Substitutions in a nanobody against a bacterial DUF86 domain-containing protein

Target sequence: MSRRDDRVFLLHMRDAAQQAAAMVSGRTRADLDSDAILMLALTRALEIVGEASKNVSQGFRDRHPELPWQDIAGLRNRLIHEYFNVNLDLLWQIATEDAPMLERQINAVLLSLLGPASPGTAEA

Starting nanobody sequence: EVQLVESGGGLVQAGGSLRLSCAASGSISSRYVGGWYRQAPGKQRVVVASIISDILTNYSNSVKGRFTISRDNAKNTVYLQMNSLKPEDTAVYYCWLLTEDSEQYWGQGTQVTVSS

Predicted structure:
């Protein structure tokens, strides 16, 4: 795949962040203790965000420093602590507070790639 | 209707420090991305730093290790601590927010001048 595939990896990042946010809709923090499928799926979604970000080209990352590339790439290492324990409080915080806003910021970047939308013709 | 009010700019000698503040007023959601941009004379406005949360931050390469972005959610305020300032940091600094409803807001800008 070519460098224009940066947009594909951004879409993967956004979709995974969106999935993480959706998984916790209507849920509580206690559900992470009692629902192993939720916990594993949520952890995997955030790992996908990090994995996809590593495939975005360095040139693209340099042009878009508004995204927290290093922190995104490191999400797995922050979630998995000693003896492969998942930090459930941090997992919950990222899924409920951070993932929705990360998705929105990635969307803003994606929209900027549509080229110069004419502001005078955008009308809205 | 969010208004951003920046403060903390000014004149400082090289090697010095400044702390910029950006207070958001009006109806703001509980979540937002905060950021600081700067524009030097004759140049494009560029990202300096962004913050989604205390664990999701980023900095341009030119300011890493010298600048720290932070926020106080109780006050809806975003900060930029600028240390080891250089003449090339001279610019108008703009606060930026992206809200949960995908609206973007900009401050009026605050001048930072670093003399050699």
């Amino acid at each position: 795949m070519s460098r224009r595939d940066d947009r594909v990896f951004l879409l993967h990042m956004r979709d995974a962040a969106q999935q993480a946010a959706a998984m916790v809709s209507g849920r509580t923090r206690a559900d992470l203790d009692s629902d192993a499928i939720l916990m594993l799926a949520l952890t995997r979604a955030l790992e996908i965000v990090g994995e996809a970000s590593k495939n975005v080209s360095q040139g693209f990352r340099d042009r878009h420093p508004e995204l927290p590339w290093q922190d995104i790439a490191g999400l797995r290492n922050r979630l998995i602590h000693e003896y492969f324990n998942v930090n459930l409080d941090l997992l919950w915080q990222i899924a409920t507070e951070d993932a929705p806003m990360l998705e929105r910021q990635i969307n803003a970047v994606l929209l900027s790639l549509l080229g110069p939308a004419s502001p005078g013709t955008a009308e809205a | 209707e969010v208004q951003l009010v920046e403060s903390g700019g000014g004149l400082v000698q090289a090697g010095g420090s400044l702390r910029l503040s950006c207070a958001a007023s009006g109806s703001i959601s509980s979540r937002y991305v905060g950021g600081w941009y700067r524009q030097a004379p004759g140049k494009q406005r560029v990202v300096v730093a962004s913050i989604i949360s205390d664990i999701l931050t980023n900095y341009s390469n030119s300011v890493k290790g010298r600048f720290t972005i932070s926020r106080d959610n109780a006050k809806n305020t975003v900060y930029l601590q600028m240390n080891s300032l250089k003449p090339e940091d001279t610019a108008v600094y703009y606060c930026w927010l992206l809200t949960e409803d995908s609206e973007q807001y900009w401050g009026q800008g605050t001048q930072v001048t670093v003399s050699s």

The site on the DUF86 protein includes a loop from Pro65 to Pro68, helical residues Asp71 and Arg78, and a helical stretch from Ile94 to Gln105. The starting nanobody, the binder, lays CDR2 across the loop and toward Asp71, Arg78 and Asp98. Its CDR1 and CDR3 meet the target around Met101, Arg104 and Gln105. Numbering is sequential along each chain and follows no antibody scheme.

All structures and binding effects here are model predictions, so experiments might show something different. Each design makes one substitution in the incumbent, the best binder so far, and is compared with it.

Design 1. If serine 102 to aspartate were adopted, would it be worth keeping for binding? Prediction: Not especially; binding barely changes. Ser102, in CDR3, only grazes the target's Arg104, whereas aspartate forms a salt bridge with it. The new charge pair may only just repay the cost of displacing water. The starting design remains the incumbent.

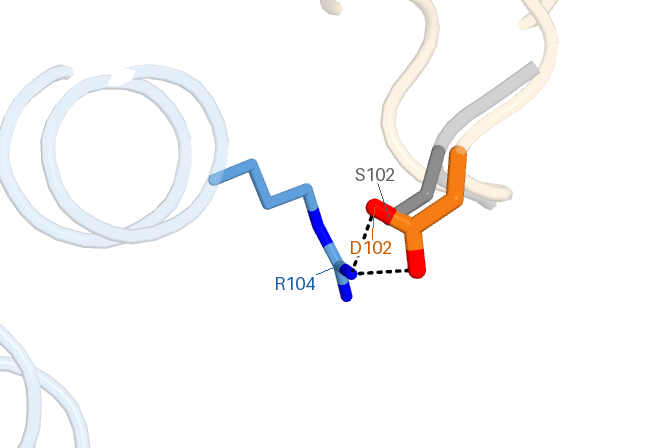
Serine 102 to aspartate beside target Arg104, with the old side chain in gray, the new one in orange and the target's residues in blue. The close-ups each come from a single predicted structure, whose polar contacts are dashed; the discussion ignores those that don't recur across predictions.

Design 2. Is the tyrosine 32 to phenylalanine variant better, worse or a tie? Prediction: Worse. Tyr32, in CDR1, makes only slight contact with the target's Met101, yet without its hydroxyl the binder cannot be placed reliably. That slight contact does not explain the loss.

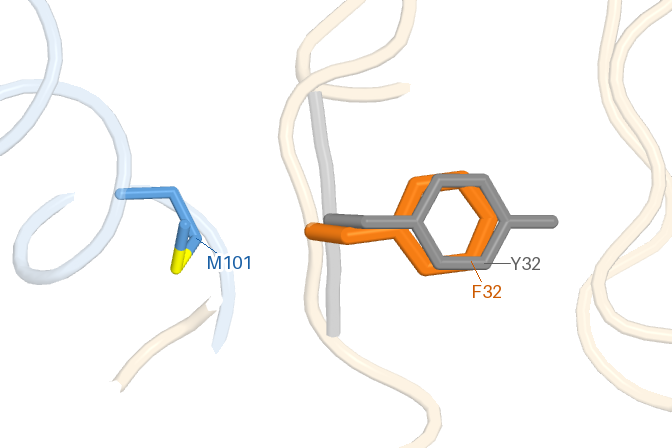
Tyrosine 32 to phenylalanine, with target Met101.

Design 3. Is there any binding penalty from serine 50 to phenylalanine? Prediction: Yes, a large one. Ser50, in CDR2, rests against the target's Glu66 and hydrogen bonds to its backbone. The variant has no dependable pose. Phenylalanine cannot make that side-chain bond, and its ring is probably too large to sit so near the target loop.

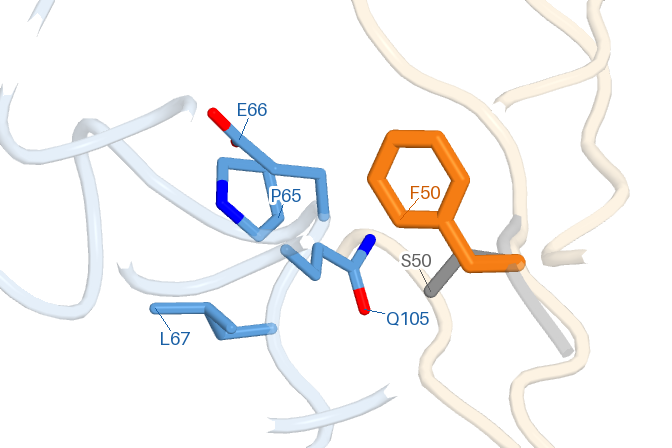
Serine 50 to phenylalanine, laid onto the earlier design's pose, with target Pro65, Glu66, Leu67 and Gln105.

Design 4. What is the verdict on leucine 56 to tyrosine? Prediction: Unfavourable, with much weaker binding. Leu56, in CDR2, nestles among the target's Pro68, Asp71 and Asp98. With tyrosine, the arrangement of the complex becomes uncertain, suggesting that this space takes a branched aliphatic group more readily than a long, rigid aromatic one.

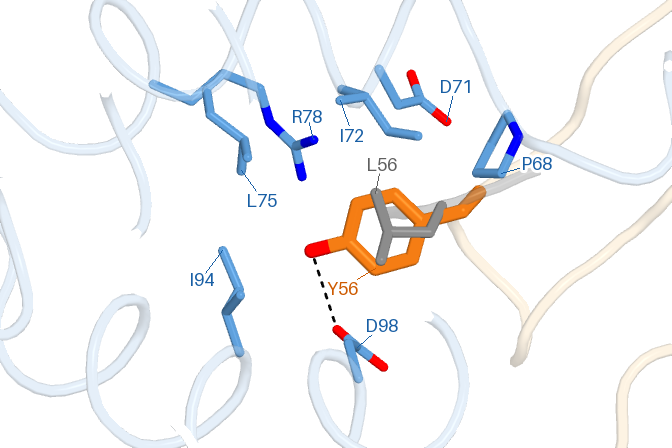
Leucine 56 to tyrosine, with target residues including Pro68, Asp71, Ile72 and Asp98.

Design 5. Would isoleucine 55 to tyrosine be worth keeping for binding? Prediction: Not especially; binding stays about the same. Both residues hydrogen bond through their CDR2 backbone to the target's Arg78. Isoleucine lies against target Arg78 and Ile94, while tyrosine reaches Leu90 and Gln93 instead, apparently an even trade.

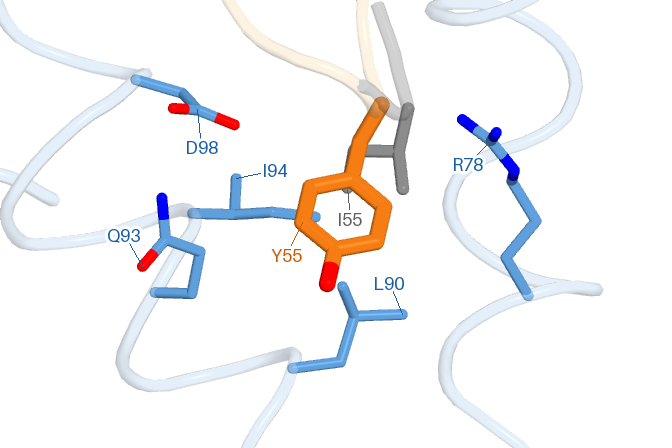
Isoleucine 55 to tyrosine, with target Arg78, Leu90, Gln93 and Ile94.

Design 6. Which tag fits threonine 57 to glutamine: better, worse or tie? Prediction: Better, by a wide margin. This CDR2 position makes a backbone hydrogen bond to the target's Asp71 both before and after. Nearby, binder Ile55 gains contact with target Leu90, and binder Ile52 loses contact with target Pro68. These shifts do not explain so large a gain, though removing a side chain that branches next to the backbone may let CDR2 settle differently. Gln57 is carried forward in the new incumbent.

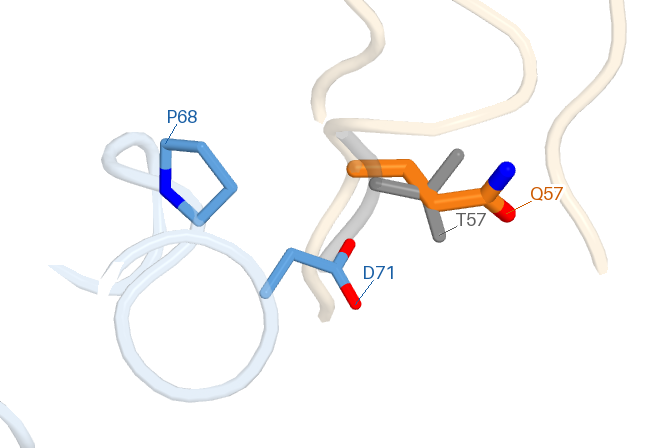
Threonine 57 to glutamine, with target Pro68 and Asp71.

Design 7. Does asparagine 58 to methionine carry a binding penalty? Prediction: Yes, a heavy one. Asn58, in CDR2, hydrogen bonds to the backbone of the target's Pro65 and Leu67, and lies against both and Pro68. Methionine leaves the binder without a well-defined placement. Its longer side chain may crowd the target loop while offering no comparable polar contacts.

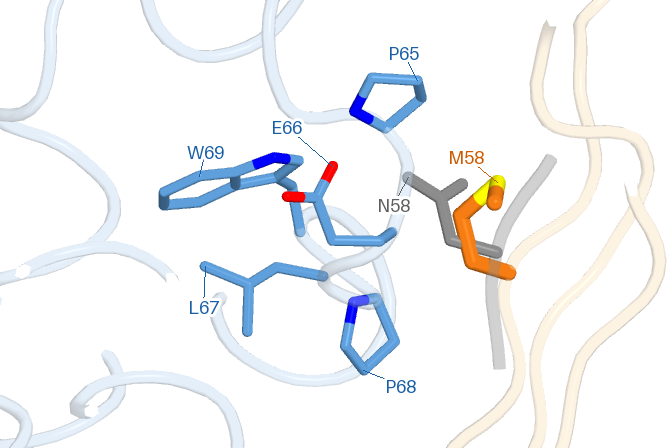
Asparagine 58 to methionine, with target Pro65 through Trp69.

Design 8. What is the verdict on valine 33 to threonine? Prediction: Unfavourable, with far weaker binding. Val33, in CDR1, presses against the target's Met101 and Gln105, and the variant yields no trustworthy pose. Threonine has nearly the same shape but swaps a methyl for a hydroxyl, so the likely cost is burying a polar group.

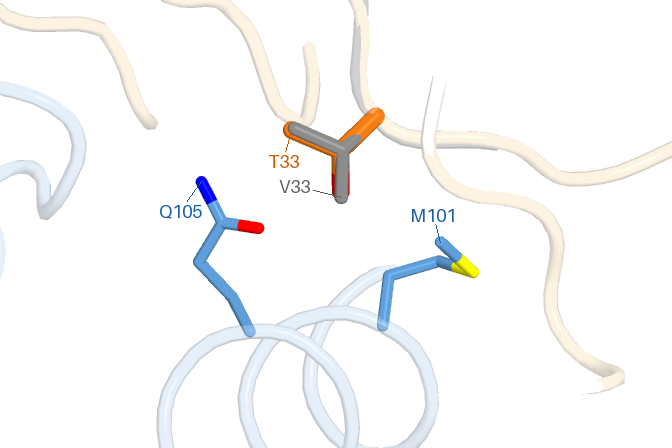
Valine 33 to threonine, with target Met101 and Gln105.

Design 9. If asparagine 58 to glycine were adopted, would it be worth keeping? Prediction: Yes, binding improves with it. Glycine gives up the hydrogen bonds to the target's Pro65 and Leu67 and only brushes that loop. Binder Ile52 regains target Pro68 but loses Asp98, binder Leu56 gains target Ile72, and binder Ile55 loses target Leu90. Given the methionine result, extra room or backbone freedom here may be worth more than the bonds. Gly58 joins Gln57 in the incumbent.

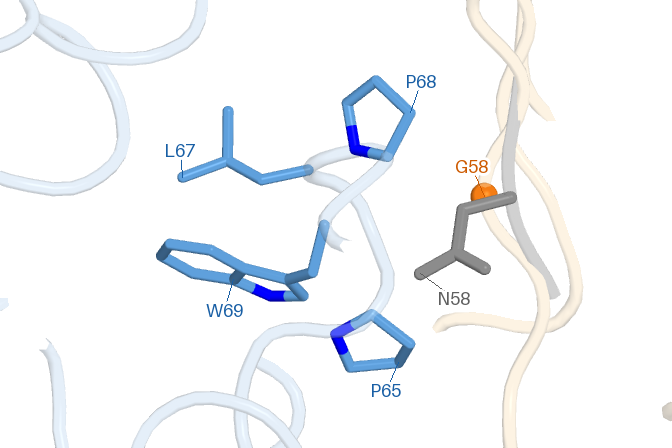
Asparagine 58 to glycine, with target Pro65, Leu67, Pro68 and Trp69.

Design 10. Does serine 50 to methionine rate as better, worse or a tie? Prediction: Far worse. Methionine still touches the target's Glu66 but loses serine's hydrogen bond to its backbone, and binder Glu100 loses its packing against target Met101. Together with the phenylalanine result, this suggests that position 50 needs a small hydrogen-bonding side chain.

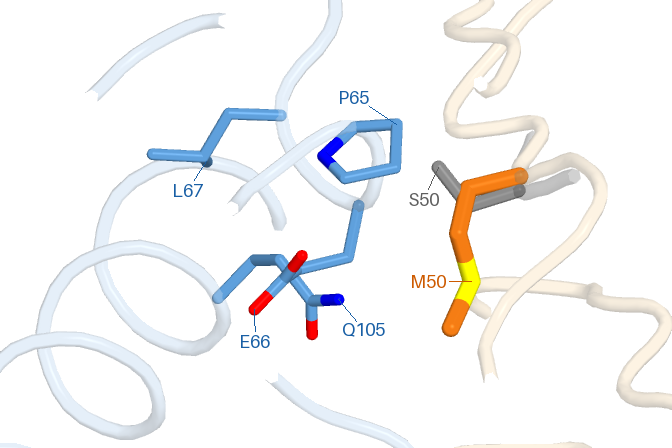
Serine 50 to methionine, with target Pro65, Glu66, Leu67 and Gln105.

Design 11. Is there any binding penalty from isoleucine 52 to tryptophan? Prediction: Yes, a severe one. In the incumbent, Ile52 of CDR2 sits on a hydrophobic patch formed by the target's Pro68, Met101 and Leu102. No reliable complex emerges with tryptophan, whose double ring is also hydrophobic but probably overfills the space.

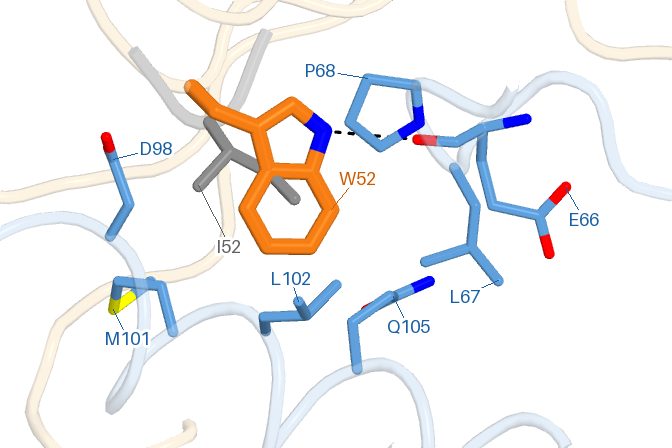
Isoleucine 52 to tryptophan, with target residues including Pro68, Asp98, Met101 and Leu102.

Design 12. What is the verdict on serine 102 to threonine? Prediction: Neutral; binding is essentially unchanged. Either side chain only skims the target's Arg104. Since aspartate also ties, this CDR3 position appears to contribute little to the interface.

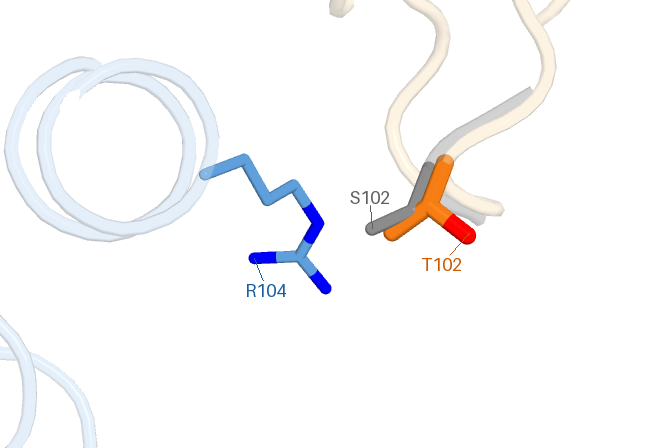
Serine 102 to threonine, with target Arg104.

Design 13. Would glutamate 100 to glutamine be worth keeping for binding? Prediction: Not especially; binding hardly moves. In CDR3, both residues lie against the target's Met101 and make a backbone hydrogen bond to its Arg104. Neither contact requires a negative charge, which may be why the similarly sized amide serves equally well.

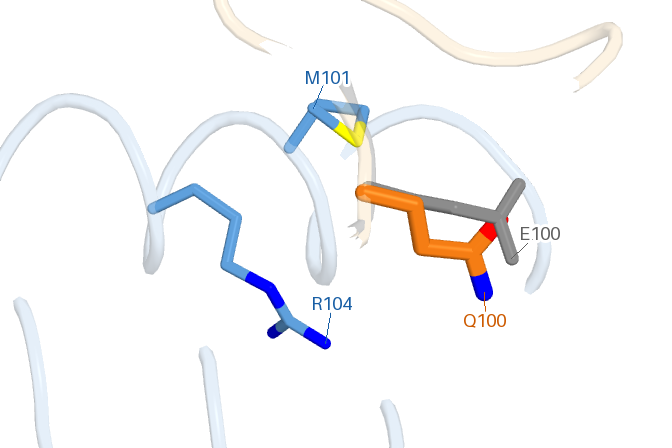
Glutamate 100 to glutamine, with target Met101 and Arg104.

Design 14. Which tag fits tyrosine 59 to valine: better, worse or tie? Prediction: Worse. This CDR2 position has only marginal contact with the target's Pro65 in either form. Binder Ile52 even regains contact with target Asp98, and binder Ile55 recovers a backbone hydrogen bond to target Arg78 that the incumbent lacks. The contacts do not account for the decline; the ring may support the nanobody's own structure.

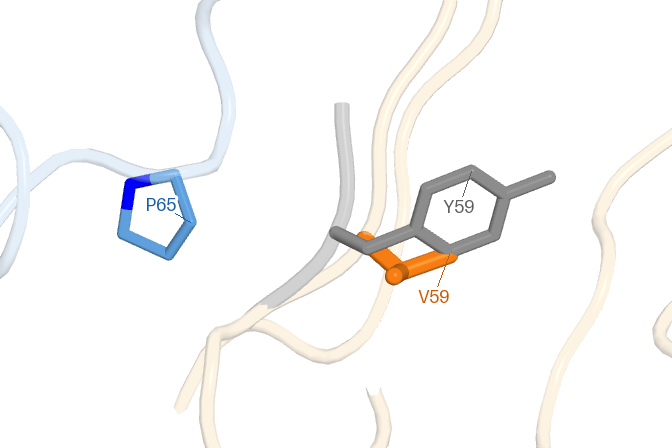
Tyrosine 59 to valine, with target Pro65.

Design 15. Does isoleucine 52 to leucine bring a binding penalty? Prediction: Yes, a penalty. Leucine keeps contact with the target's Pro68 and Leu102 but loses Met101, and binder Leu56 comes away from target Ile72. The two side chains are the same size, so the position of the branch seems to matter on this patch.

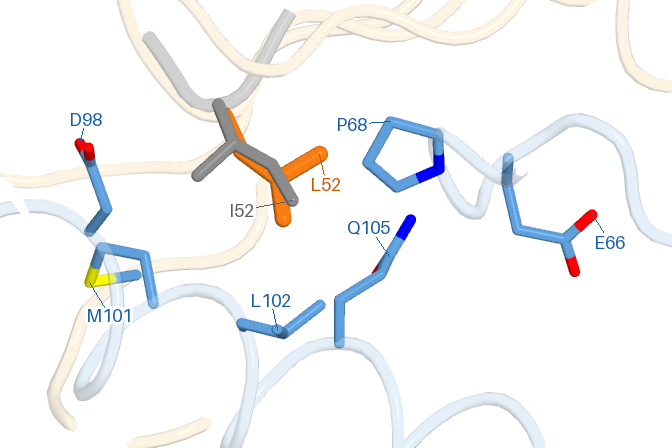
Isoleucine 52 to leucine, with target residues including Pro68, Met101 and Leu102.

Design 16. What is the verdict on threonine 99 to leucine? Prediction: Neutral, with binding about the same. Both CDR3 residues sit at the fringe of the target's Met101 and Arg104. Binder Leu56 loses contact with target Ile72 at no evident cost, which suggests that this contact is dispensable.

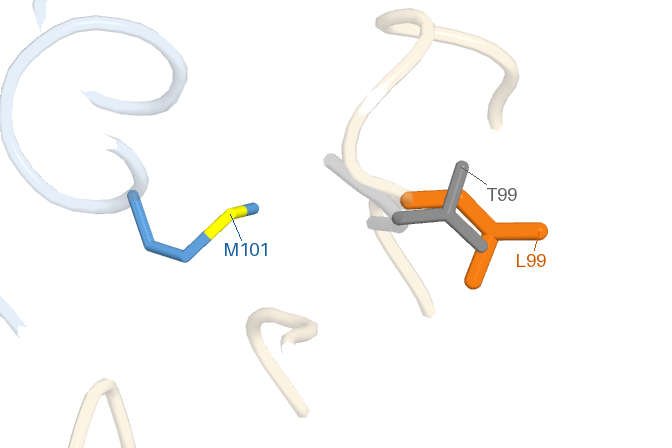
Threonine 99 to leucine, with target Met101.

Design 17. If arginine 31 to tyrosine were adopted, would it be worth keeping? Prediction: No, binding declines sharply. Arg31, in CDR1, hydrogen bonds to the backbone of the target's Thr96 and stretches along Glu97 and Met101. The variant's position on the target is uncertain. Tyrosine probably cannot reproduce arginine's flexible reach, and it brings no positive charge to the acidic Glu97.

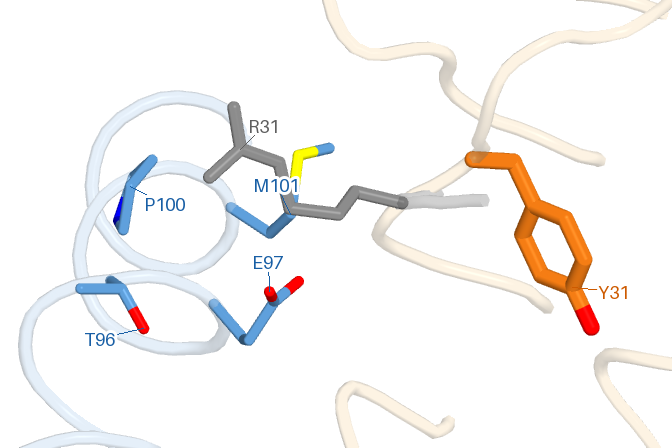
Arginine 31 to tyrosine, laid onto the earlier design's pose, with target Thr96, Glu97, Pro100 and Met101.

Design 18. Is the threonine 99 to tryptophan variant better, worse or a tie? Prediction: Much worse. Threonine lightly touches the target's Met101 and Arg104, and tryptophan keeps only the faint Met101 contact. So small a change leaves the loss unexplained. Because leucine is tolerated, the larger ring may be disturbing the shape of CDR3.

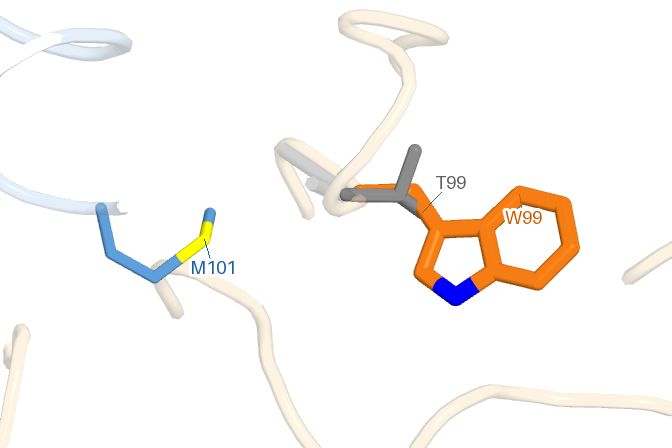
Threonine 99 to tryptophan, with target Met101.

Design 19. Is there any binding penalty from valine 33 to serine? Prediction: Yes, binding weakens. Serine scarcely reaches the target's Met101 and Gln105, where valine fits closely, and binder Leu56 loses target Ile72. New contacts do not compensate: binder Ser50 bonds to the backbone of target Pro65, binder Ser53 packs against target Asp98, and the backbone of binder Ile55 bonds to target Arg78. As with threonine, losing nonpolar contact is the likely cause, though this does not explain why serine costs less.

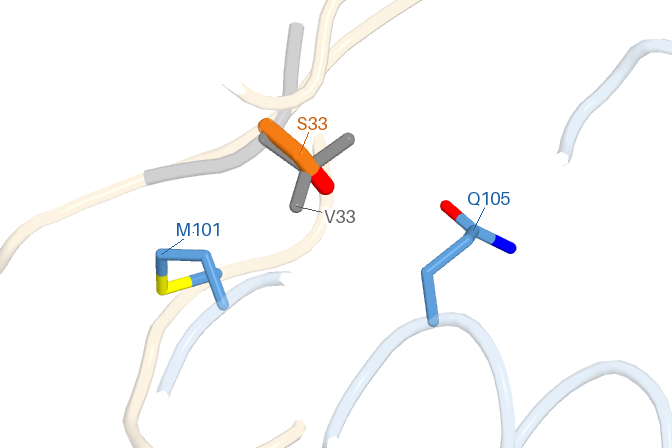
Valine 33 to serine, with target Met101 and Gln105.

The best design overall is design 9, which combines threonine 57 to glutamine with asparagine 58 to glycine. It is predicted to bind far better than the starting nanobody, and its interface is modelled with confidence.

Final nanobody sequence: EVQLVESGGGLVQAGGSLRLSCAASGSISSRYVGGWYRQAPGKQRVVVASIISDILQGYSNSVKGRFTISRDNAKNTVYLQMNSLKPEDTAVYYCWLLTEDSEQYWGQGTQVTVSS

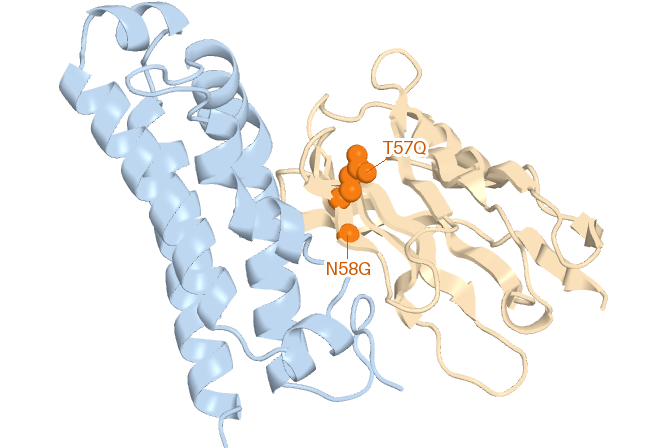
The whole final complex, with the target in pale blue, the binder in pale orange and the substituted positions 57 and 58 as orange spheres.

Against this target, the predictions favor closely fitted aliphatic side chains at the centre of the interface. Binder Val33 meets target Met101 and Gln105, binder Ile52 covers target Pro68, Met101 and Leu102, and binder Leu56 lies among target Pro68, Asp71, Ile72 and Asp98. Around these, they favor a long, positive arginine at binder position 31 and a small, polar serine at 50, bonding to the target backbone at Thr96 and Glu66 respectively. They also prefer glutamine at 57 and glycine at 58, possibly for their effect on how CDR2 sits.

Other modelled contacts go untested by substitution. These include binder Ser53 with target Asp98, binder Trp96 and Leu98 with target Gln105, and the binder's framework with the target's Asp62, Pro65 and C-terminal tail.

On the binder, the predictions argue against aromatic replacements at 31, 52 and 56, large side chains at 50 and 58, small polar ones at 33, and even leucine at 52. They favor keeping Tyr32 and Tyr59 despite their slight contacts. Positions 55, 100 and 102 accept the substitutions tried without gain, while 99 accepts leucine but not tryptophan. Overall, a close fit appears to matter more to predicted binding than an added salt bridge or hydrogen bond at the edge of the site.